Side-chain changes in a minibinder against a DUF1905 protein

The site considered here posed a problem of mixed chemistry. Exposed methionine and tryptophan side chains offered a nonpolar surface to cover, but close by lay arginines, lysines and glutamates, which are costly to strip of water unless given suitable partners. A binder had to fit the first kind of surface while accommodating both signs of charge on the second.

The target was a DUF1905 domain-containing protein from Acidobacteriaceae, possibly a single domain of it, with the sequence: MKQEFKAVLVAKGPKGAWTYLSAPFDVQEVFGSKARVAVAGTINGFPFRNSLMPEGDGTHSMMVSKKLLAGAKAQAGDIVTVSLDRDEEERPVTVPEELQIALKKHSHAAALFATLTPSQKSEYADWVSSAKQAATQASRSAKAIEMLAAGKKHVR

The starting design was a minibinder of 67 residues: GRWEEARELLREVREELRRKRDEGSRLEVIRDDYEILRDIFENGDEDREVADFLIRHLKYLRDDLRQ

Backbone model:
Amino acid sequence: MKQEFKAVLVAKGPKGAWTYLSAPFDVQEVFGSKARVAVAGTINGFPFRNSLMPEGDGTHSMMVSKKLLAGAKAQAGDIVTVSLDRDEEERPVTVPEELQIALKKHSHAAALFATLTPSQKSEYADWVSSAKQAATQASRSAKAIEMLAAGKKHVR
Amino acid sequence: GRWEEARELLREVREELRRKRDEGSRLEVIRDDYEILRDIFENGDEDREVADFLIRHLKYLRDDLRQ
Repeated sequence: MKQEFKAVLVAKGPKGAWTYLSAPFDVQEVFGSKARVAVAGTINGFPFRNSLMPEGDGTHSMMVSKKLLAGAKAQAGDIVTVSLDRDEEERPVTVPEELQIALKKHSHAAALFATLTPSQKSEYADWVSSAKQAATQASRSAKAIEMLAAGKKHVR
Repeated sequence: GRWEEARELLREVREELRRKRDEGSRLEVIRDDYEILRDIFENGDEDREVADFLIRHLKYLRDDLRQ
């Protein structure tokens, strides 16, 4: 469930080594986890991917890199507008058996497949699994390897 | 002590990241977090509160990488 809120950027540590903001909502209730939660969104409209990290007191916070601060045109002490949701790229994708077999045989294509977003991985997986026959799934898996080797992130 | 525990966790996370270097944008976020935590350790004093912060966050990164 997408969350939108304002937060204060706080610098701490030697030489202001880390900047963070606290999530003003119950992350376990909203995102279903007490552990690290991968999120994506914007700070002052600038896009980011990041982690909500448990702080040990039931709250979560997000470390804000210098790159993200620069992009958001913000600094410690500022109030920023944050919009974020759980990052869909962290959702598991069911890879059909024939595609798993093909990826195991082709380590370069497997490495490229691992870099894909869950949506991109699902395009390949769904295309292979929609075939009714195992021989067709194997043929599509071989074609998927060729497309991945050519740098194609989408089936089409 | 706690500072030594933080040092070992830094080593563990670094090794997990090396083993998984071909995982895409999720790994990039975790690597960014790792680098921030490493810089805090290298530039920080052996303060208990800093050590606790490092240990807590590094354990979450390590556990996430091992899933």

All structures and binding outcomes described here were predicted by computation, and none was measured. The binder met the target through its second and third helices and the loop preceding the second. Each trial made one change to the binder and was compared with the running best, initially the starting design.

The first trial made the change Val29Glu in the second helix, where the valine rested against the target's Arg49 and Asn50. The variant ranked worse, and the complex could no longer be modelled with confidence. Although glutamate might seem a natural partner for arginine, a carboxylate was probably hard to accommodate where a small nonpolar group had lain against the target's strand.

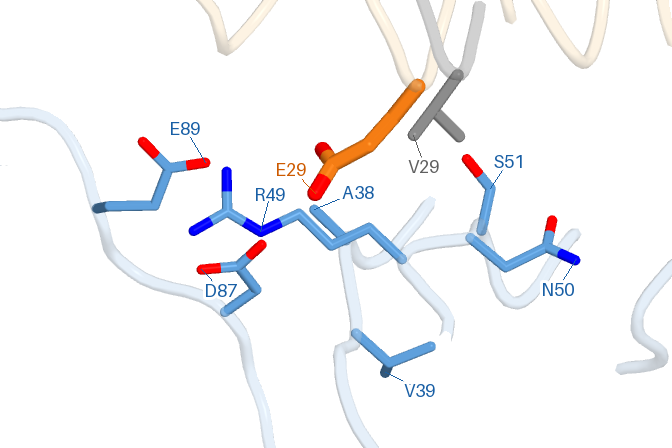
Val29Glu near the target's Arg49, Asn50 and Ser51, with the old side chain gray, the new one orange and target residues blue. Only one of the repeated predictions is pictured each time, with dashes for its possible hydrogen bonds; the discussion ignores those that don't recur across predictions.

Asp22Ala altered a loop residue that had no consistent contact with the target. The ranking stayed about the same. Alanine found no partner either, suggesting that the acid contributed little to the interface.

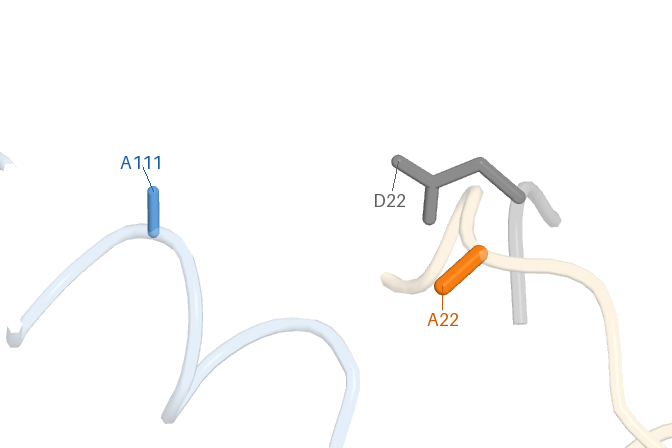
Asp22Ala, shown with the target's Ala111.

Ile40Val shortened a second-helix side chain that lay on the target's Trp18. This design ranked level with the running best. Valine still reached the tryptophan and also touched the target's Ala17, so the smaller branched group apparently covered this spot adequately.

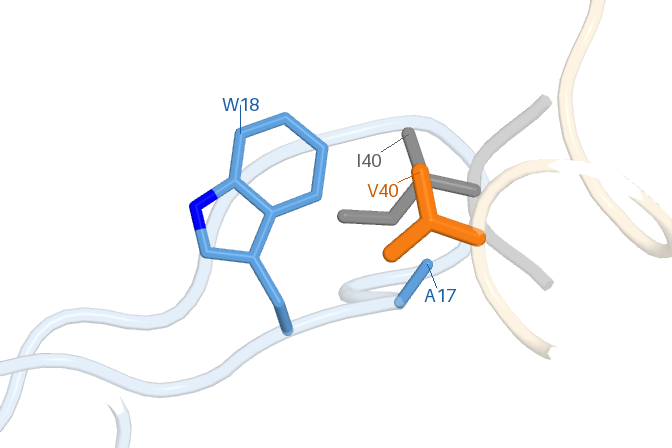
Ile40Val beside the target's Ala17 and Trp18.

In the third helix, Phe53Tyr added a hydroxyl to another residue that leaned on the target's Trp18. It ranked neither better nor worse. Tyrosine kept the contact, which presumably depended on the aromatic ring common to both residues.

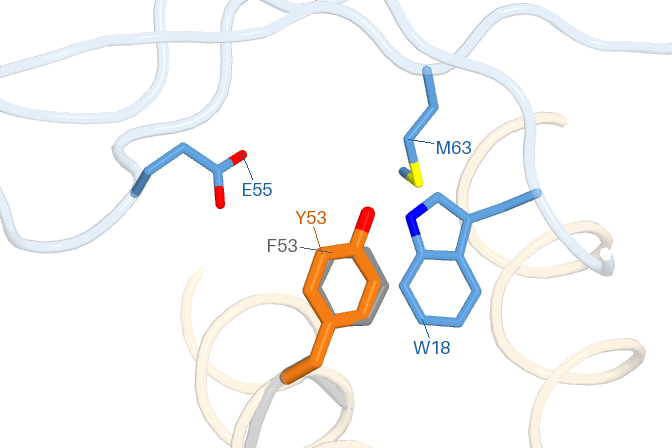
Phe53Tyr with the target's Trp18, Glu55 and Met63, the old binder laid onto the new pose.

Asp64Arg reversed a charge near the end of the third helix, where the aspartate formed a salt bridge with the target's Arg36. The result ranked worse, and no reliable binding arrangement emerged. The likely cause was that an attractive pair had been replaced by two positive side chains facing each other.

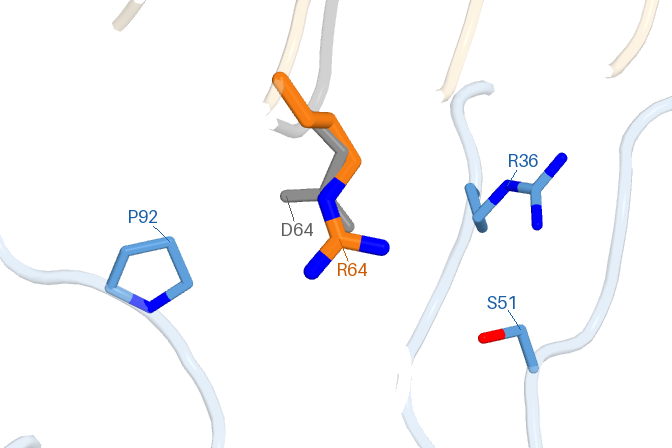
Asp64Arg with the target's Arg36, Ser51 and Pro92.

Asp33Val replaced a second-helix residue that hydrogen-bonded to the target's Ser51 and lay against its Met63. The ranking hardly moved. Valine gave up the hydrogen bond but stayed on the methionine, while the binder's Val50 gained contact with the target's Trp18 and its His57 with Met63. Added nonpolar contact may have offset the lost bond.

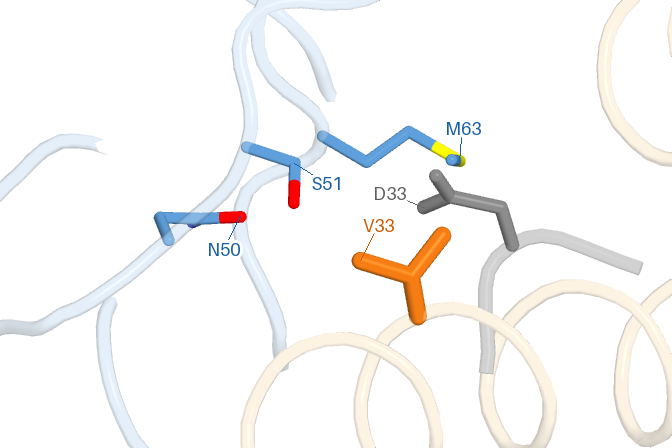
Asp33Val among the target's Asn50, Ser51 and Met63.

One turn along the same helix, Leu37Phe enlarged a side chain resting on the target's Met63. The two designs ranked about equally. Phenylalanine took over the contact, but the binder's Asp33 lost its own with that methionine, so the ring seemed to redistribute the packing without improving it.

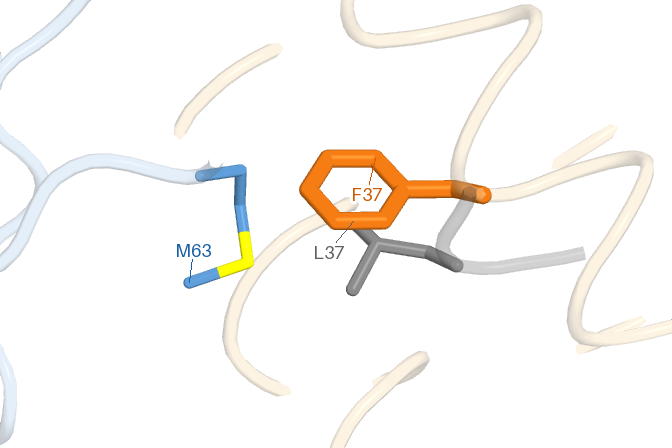
Leu37Phe next to the target's Met63.

Asp33Leu returned to the aspartate that touched the target's Ser51 and Met63. Again the ranking was essentially unchanged. Leucine lay on the methionine, and the binder's Ile36 no longer did. Taken with the valine variant, this suggested that the hydrogen bond to Ser51 could be exchanged for nonpolar contact at little cost or gain.

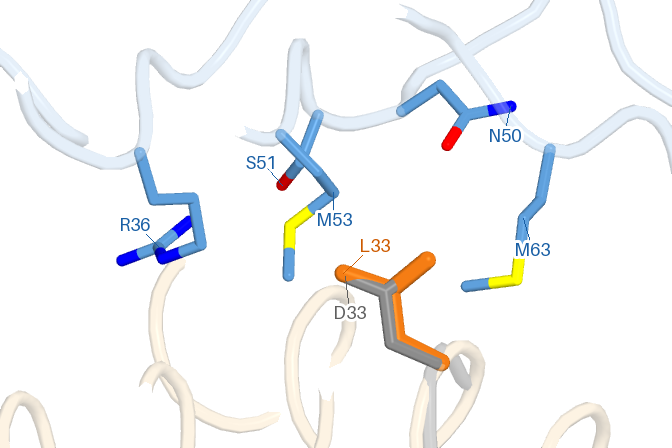
Asp33Leu with target residues including Ser51, Met53 and Met63, the old binder laid onto the new pose.

Asn43Pro fell at the end of the second helix, where the asparagine only grazed the target's Pro14. It ranked alongside the running best. The proline made no lasting contact, although the binder's Val50 came to rest on the target's Trp18. Proline disrupts the middle of a helix, but was perhaps tolerated here because the helix was ending.

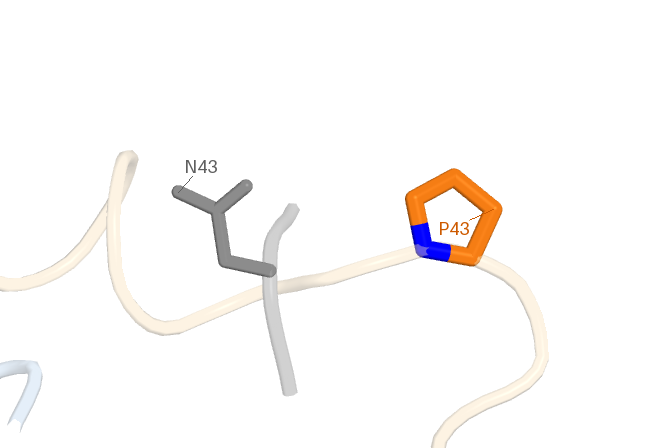
Asn43Pro, with the old binder laid onto the new pose and no target residue close enough to be drawn.

Gly24Val introduced a side chain into the loop before the second helix, at a position with no regular target partner. The design ranked worse, and its placement on the target became uncertain. No lost contact of the glycine could explain this. Glycine permits backbone angles that a branched residue resists, so valine may have distorted the loop.

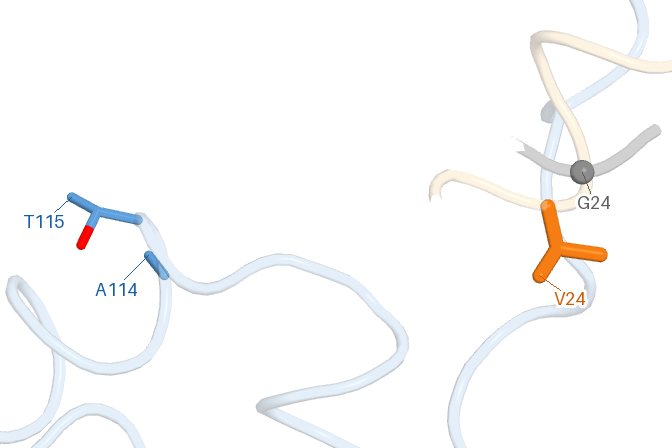
Gly24Val, shown with the target's Ala114 and Thr115.

Ser25Asp changed the next loop residue, which lay against the target's Arg49 and hydrogen-bonded to it. No appreciable difference in rank followed. The aspartate merely brushed that arginine and formed no salt bridge, while the binder's Arg26 ceased to lie near the target's Arg36. Relief of that repulsion may have balanced the lost hydrogen bond.

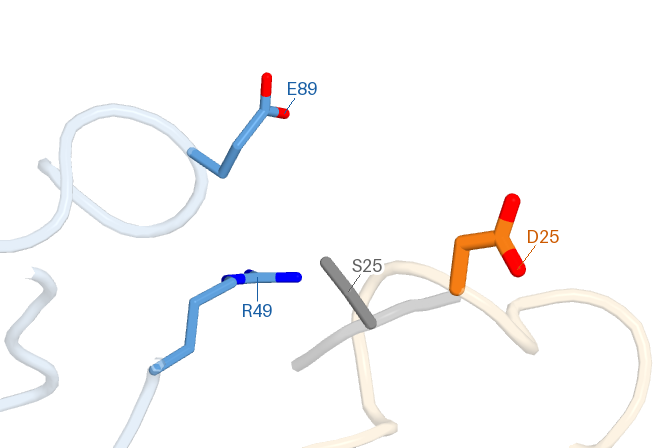
Ser25Asp with the target's Arg49 and Glu89.

Ile36Leu exchanged one isomer for another in the second helix, where isoleucine touched the target's Met63 and Ser65. This variant ranked better and became the running best. Leucine retained the methionine contact but not the serine contact, and the binder's Arg26 now lay near the target's Arg91, a like charge. These contacts did not account for the gain. Leucine branches farther from the backbone and favors helices more than isoleucine does, and either property may have helped.

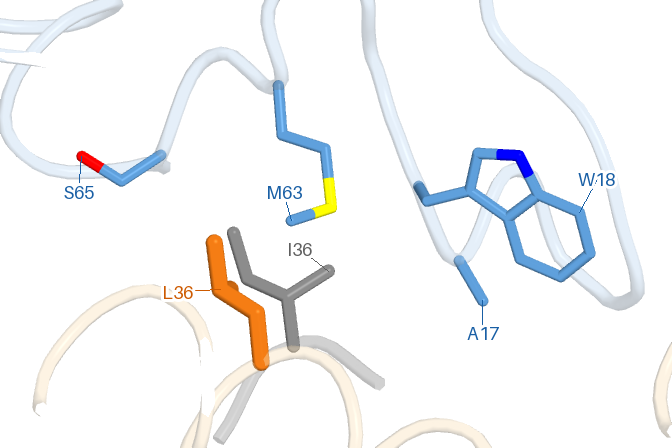
Ile36Leu with the target's Ala17, Trp18, Met63 and Ser65.

With Leu36 carried forward, Leu61Phe placed a ring in the third helix where leucine had rested on the target's Met53. It ranked worse, and the prediction failed to settle on a convincing complex. The bulkier, stiffer side chain probably did not fit the space that leucine had occupied.

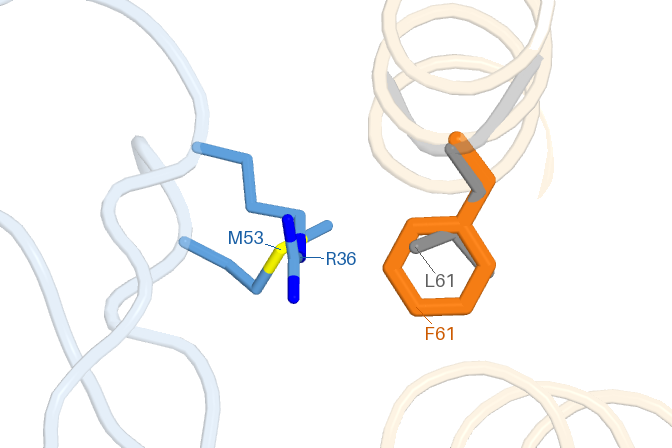
Leu61Phe with the target's Arg36 and Met53, the variant laid onto the earlier design's pose.

Ile40Trp greatly enlarged the residue lying on the target's Trp18. The design ranked worse than the running best. Yet the new tryptophan touched both Trp18 and Met63 of the target, the binder's Leu54 also reached Trp18, and its Arg26 moved away from the target's Arg91. The contacts alone would not have suggested a loss. Since valine had been tolerated here, excess bulk disturbing the seating of the helix was a plausible cause.

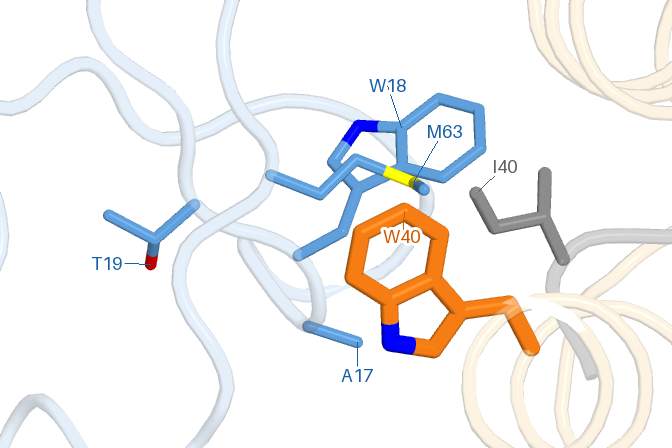
Ile40Trp with the target's Ala17, Trp18, Thr19 and Met63.

Ser25Arg put a long, basic side chain in place of the serine that contacted and hydrogen-bonded to the target's Arg49. It ranked better and was retained with Leu36 in the running best. The arginine still lay against Arg49, despite their shared charge, and formed a salt bridge with the target's Asp87. Reaching this acid, which neither serine nor aspartate had engaged, probably outweighed the repulsion.

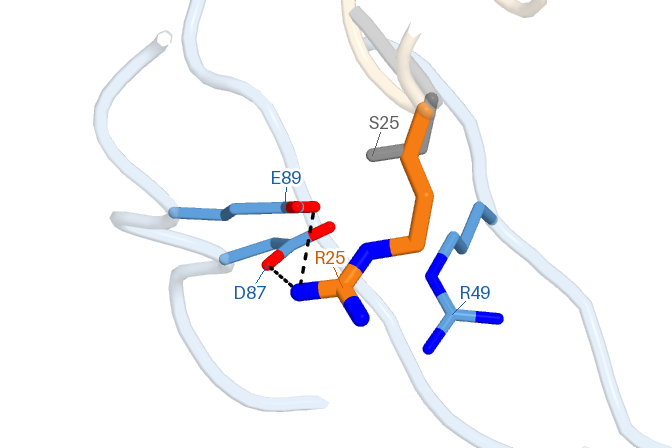
Ser25Arg with the target's Arg49, Asp87 and Glu89.

Ile30Ser made a small polar residue of a second-helix isoleucine that leaned on the target's Arg36. The ranking remained much as before, although the interface shifted. Serine hydrogen-bonded to the target's Arg36 and Glu90, and the binder's residues 27 to 29 also engaged Glu90, partly through backbone hydrogen bonds. The binder's Arg25 drew away from the target's Arg49, but its Asp33 and Leu61 lost contact with the target's Met63 and Met53, respectively. Polar gains and packing losses appeared to cancel.

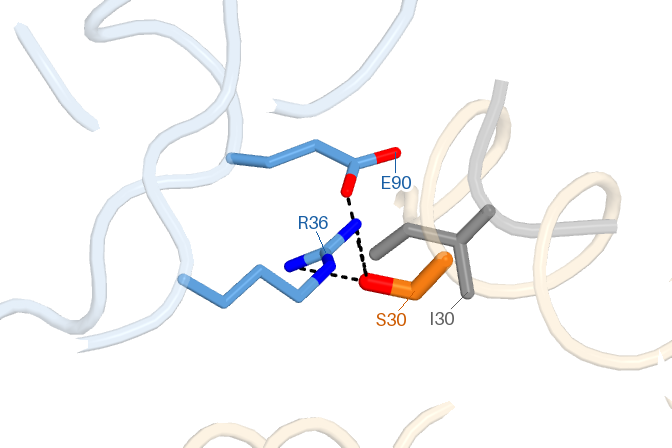
Ile30Ser beside the target's Arg36 and Glu90.

Leu36Ile restored the original residue in a design that now carried Arg25, and in which the leucine touched the target's Met63 and Ser65. The reversion ranked far worse. Isoleucine kept both partners, and the only contact lost was between the binder's Tyr60 and the target's Ala35, which seemed too little to explain so large a drop. The two comparisons at position 36 agreed in favoring leucine, probably through its shape or helical preference.

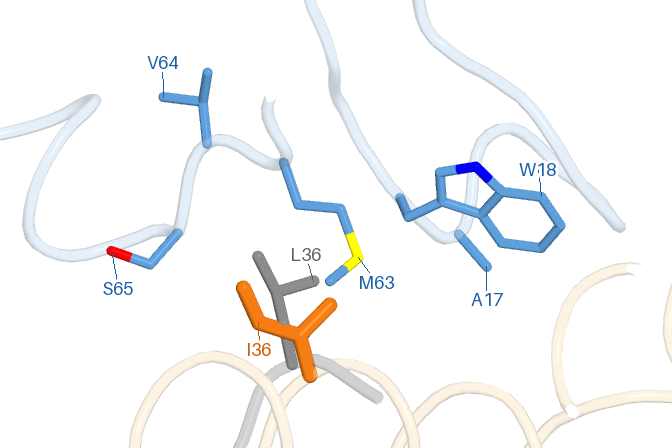
Leu36Ile with target residues including Trp18, Met63 and Ser65.

Arg26Asp reversed the charge of a loop residue that lay near the target's Arg36 and Arg91. The variant ranked far better and became the running best. Aspartate formed a salt bridge with the target's Arg49, while the binder's Arg25 left that residue and approached the target's Arg36. The binder's Asp64 also came near the target's Glu90. Like charges therefore remained, but exchanging repulsion for attraction at position 26 was the likely source of the gain.

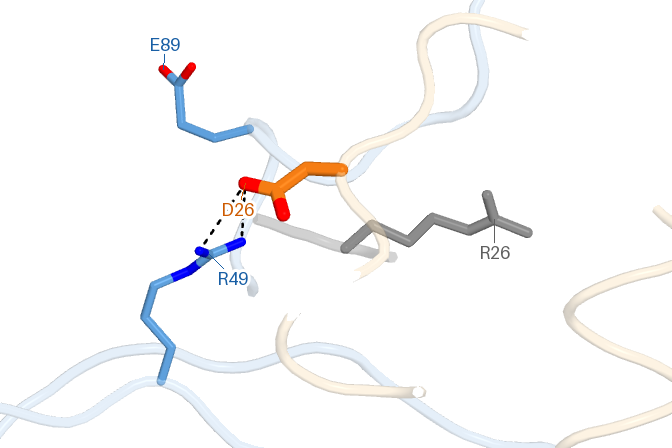
Arg26Asp with the target's Arg49 and Glu89, the old binder laid onto the new pose.

The best design overall combined Ile36Leu, Ser25Arg and Arg26Asp. It ranked far better than the starting design, and its interface was predicted with confidence. Its sequence was: GRWEEARELLREVREELRRKRDEGRDLEVIRDDYELLRDIFENGDEDREVADFLIRHLKYLRDDLRQ

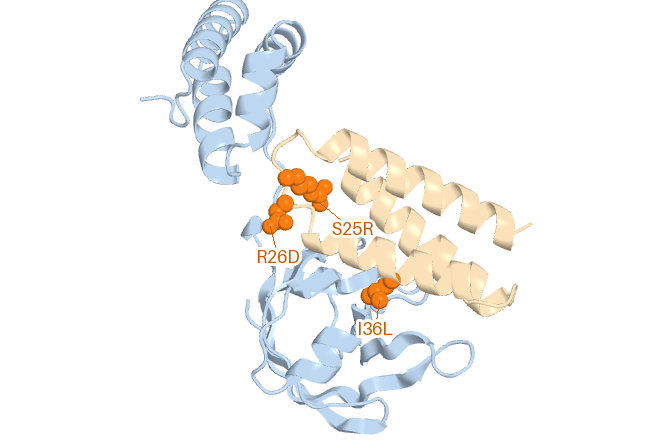
The final complex, with the target pale blue, the binder pale orange and the side chains that differ from the start as orange spheres.

The predictions favored a closely fitted nonpolar center. In the final model, the binder's Leu36, Leu37 and Phe53 covered the target's Met63, its Ile40, Val50 and Phe53 met Trp18, and its His57 and Leu61 lay on Met53. The preferred binder residues were leucine at 36 and 61, a modest aliphatic group at 40, and valine over glutamate at 29. Positions 30, 33, 37 and 53 accepted the alternatives tried.

Around this center, the predictions favored complementary charge. The binder's Asp26 and Glu28 paired with the target's Arg49, its Asp64 with Arg36, its Arg56 with Glu55, and its Glu49 with Lys12. The binder's Arg25 now paired with the target's Glu90 instead of Asp87, suggesting that a long basic residue suited this acidic stretch. Of these charged positions, only 25, 26 and 64 were varied directly. The choices to avoid, according to the predictions, were arginine at 26 or 64, isoleucine at 36, large rings at 40 or 61, glutamate at 29, and valine in place of the loop glycine at 24.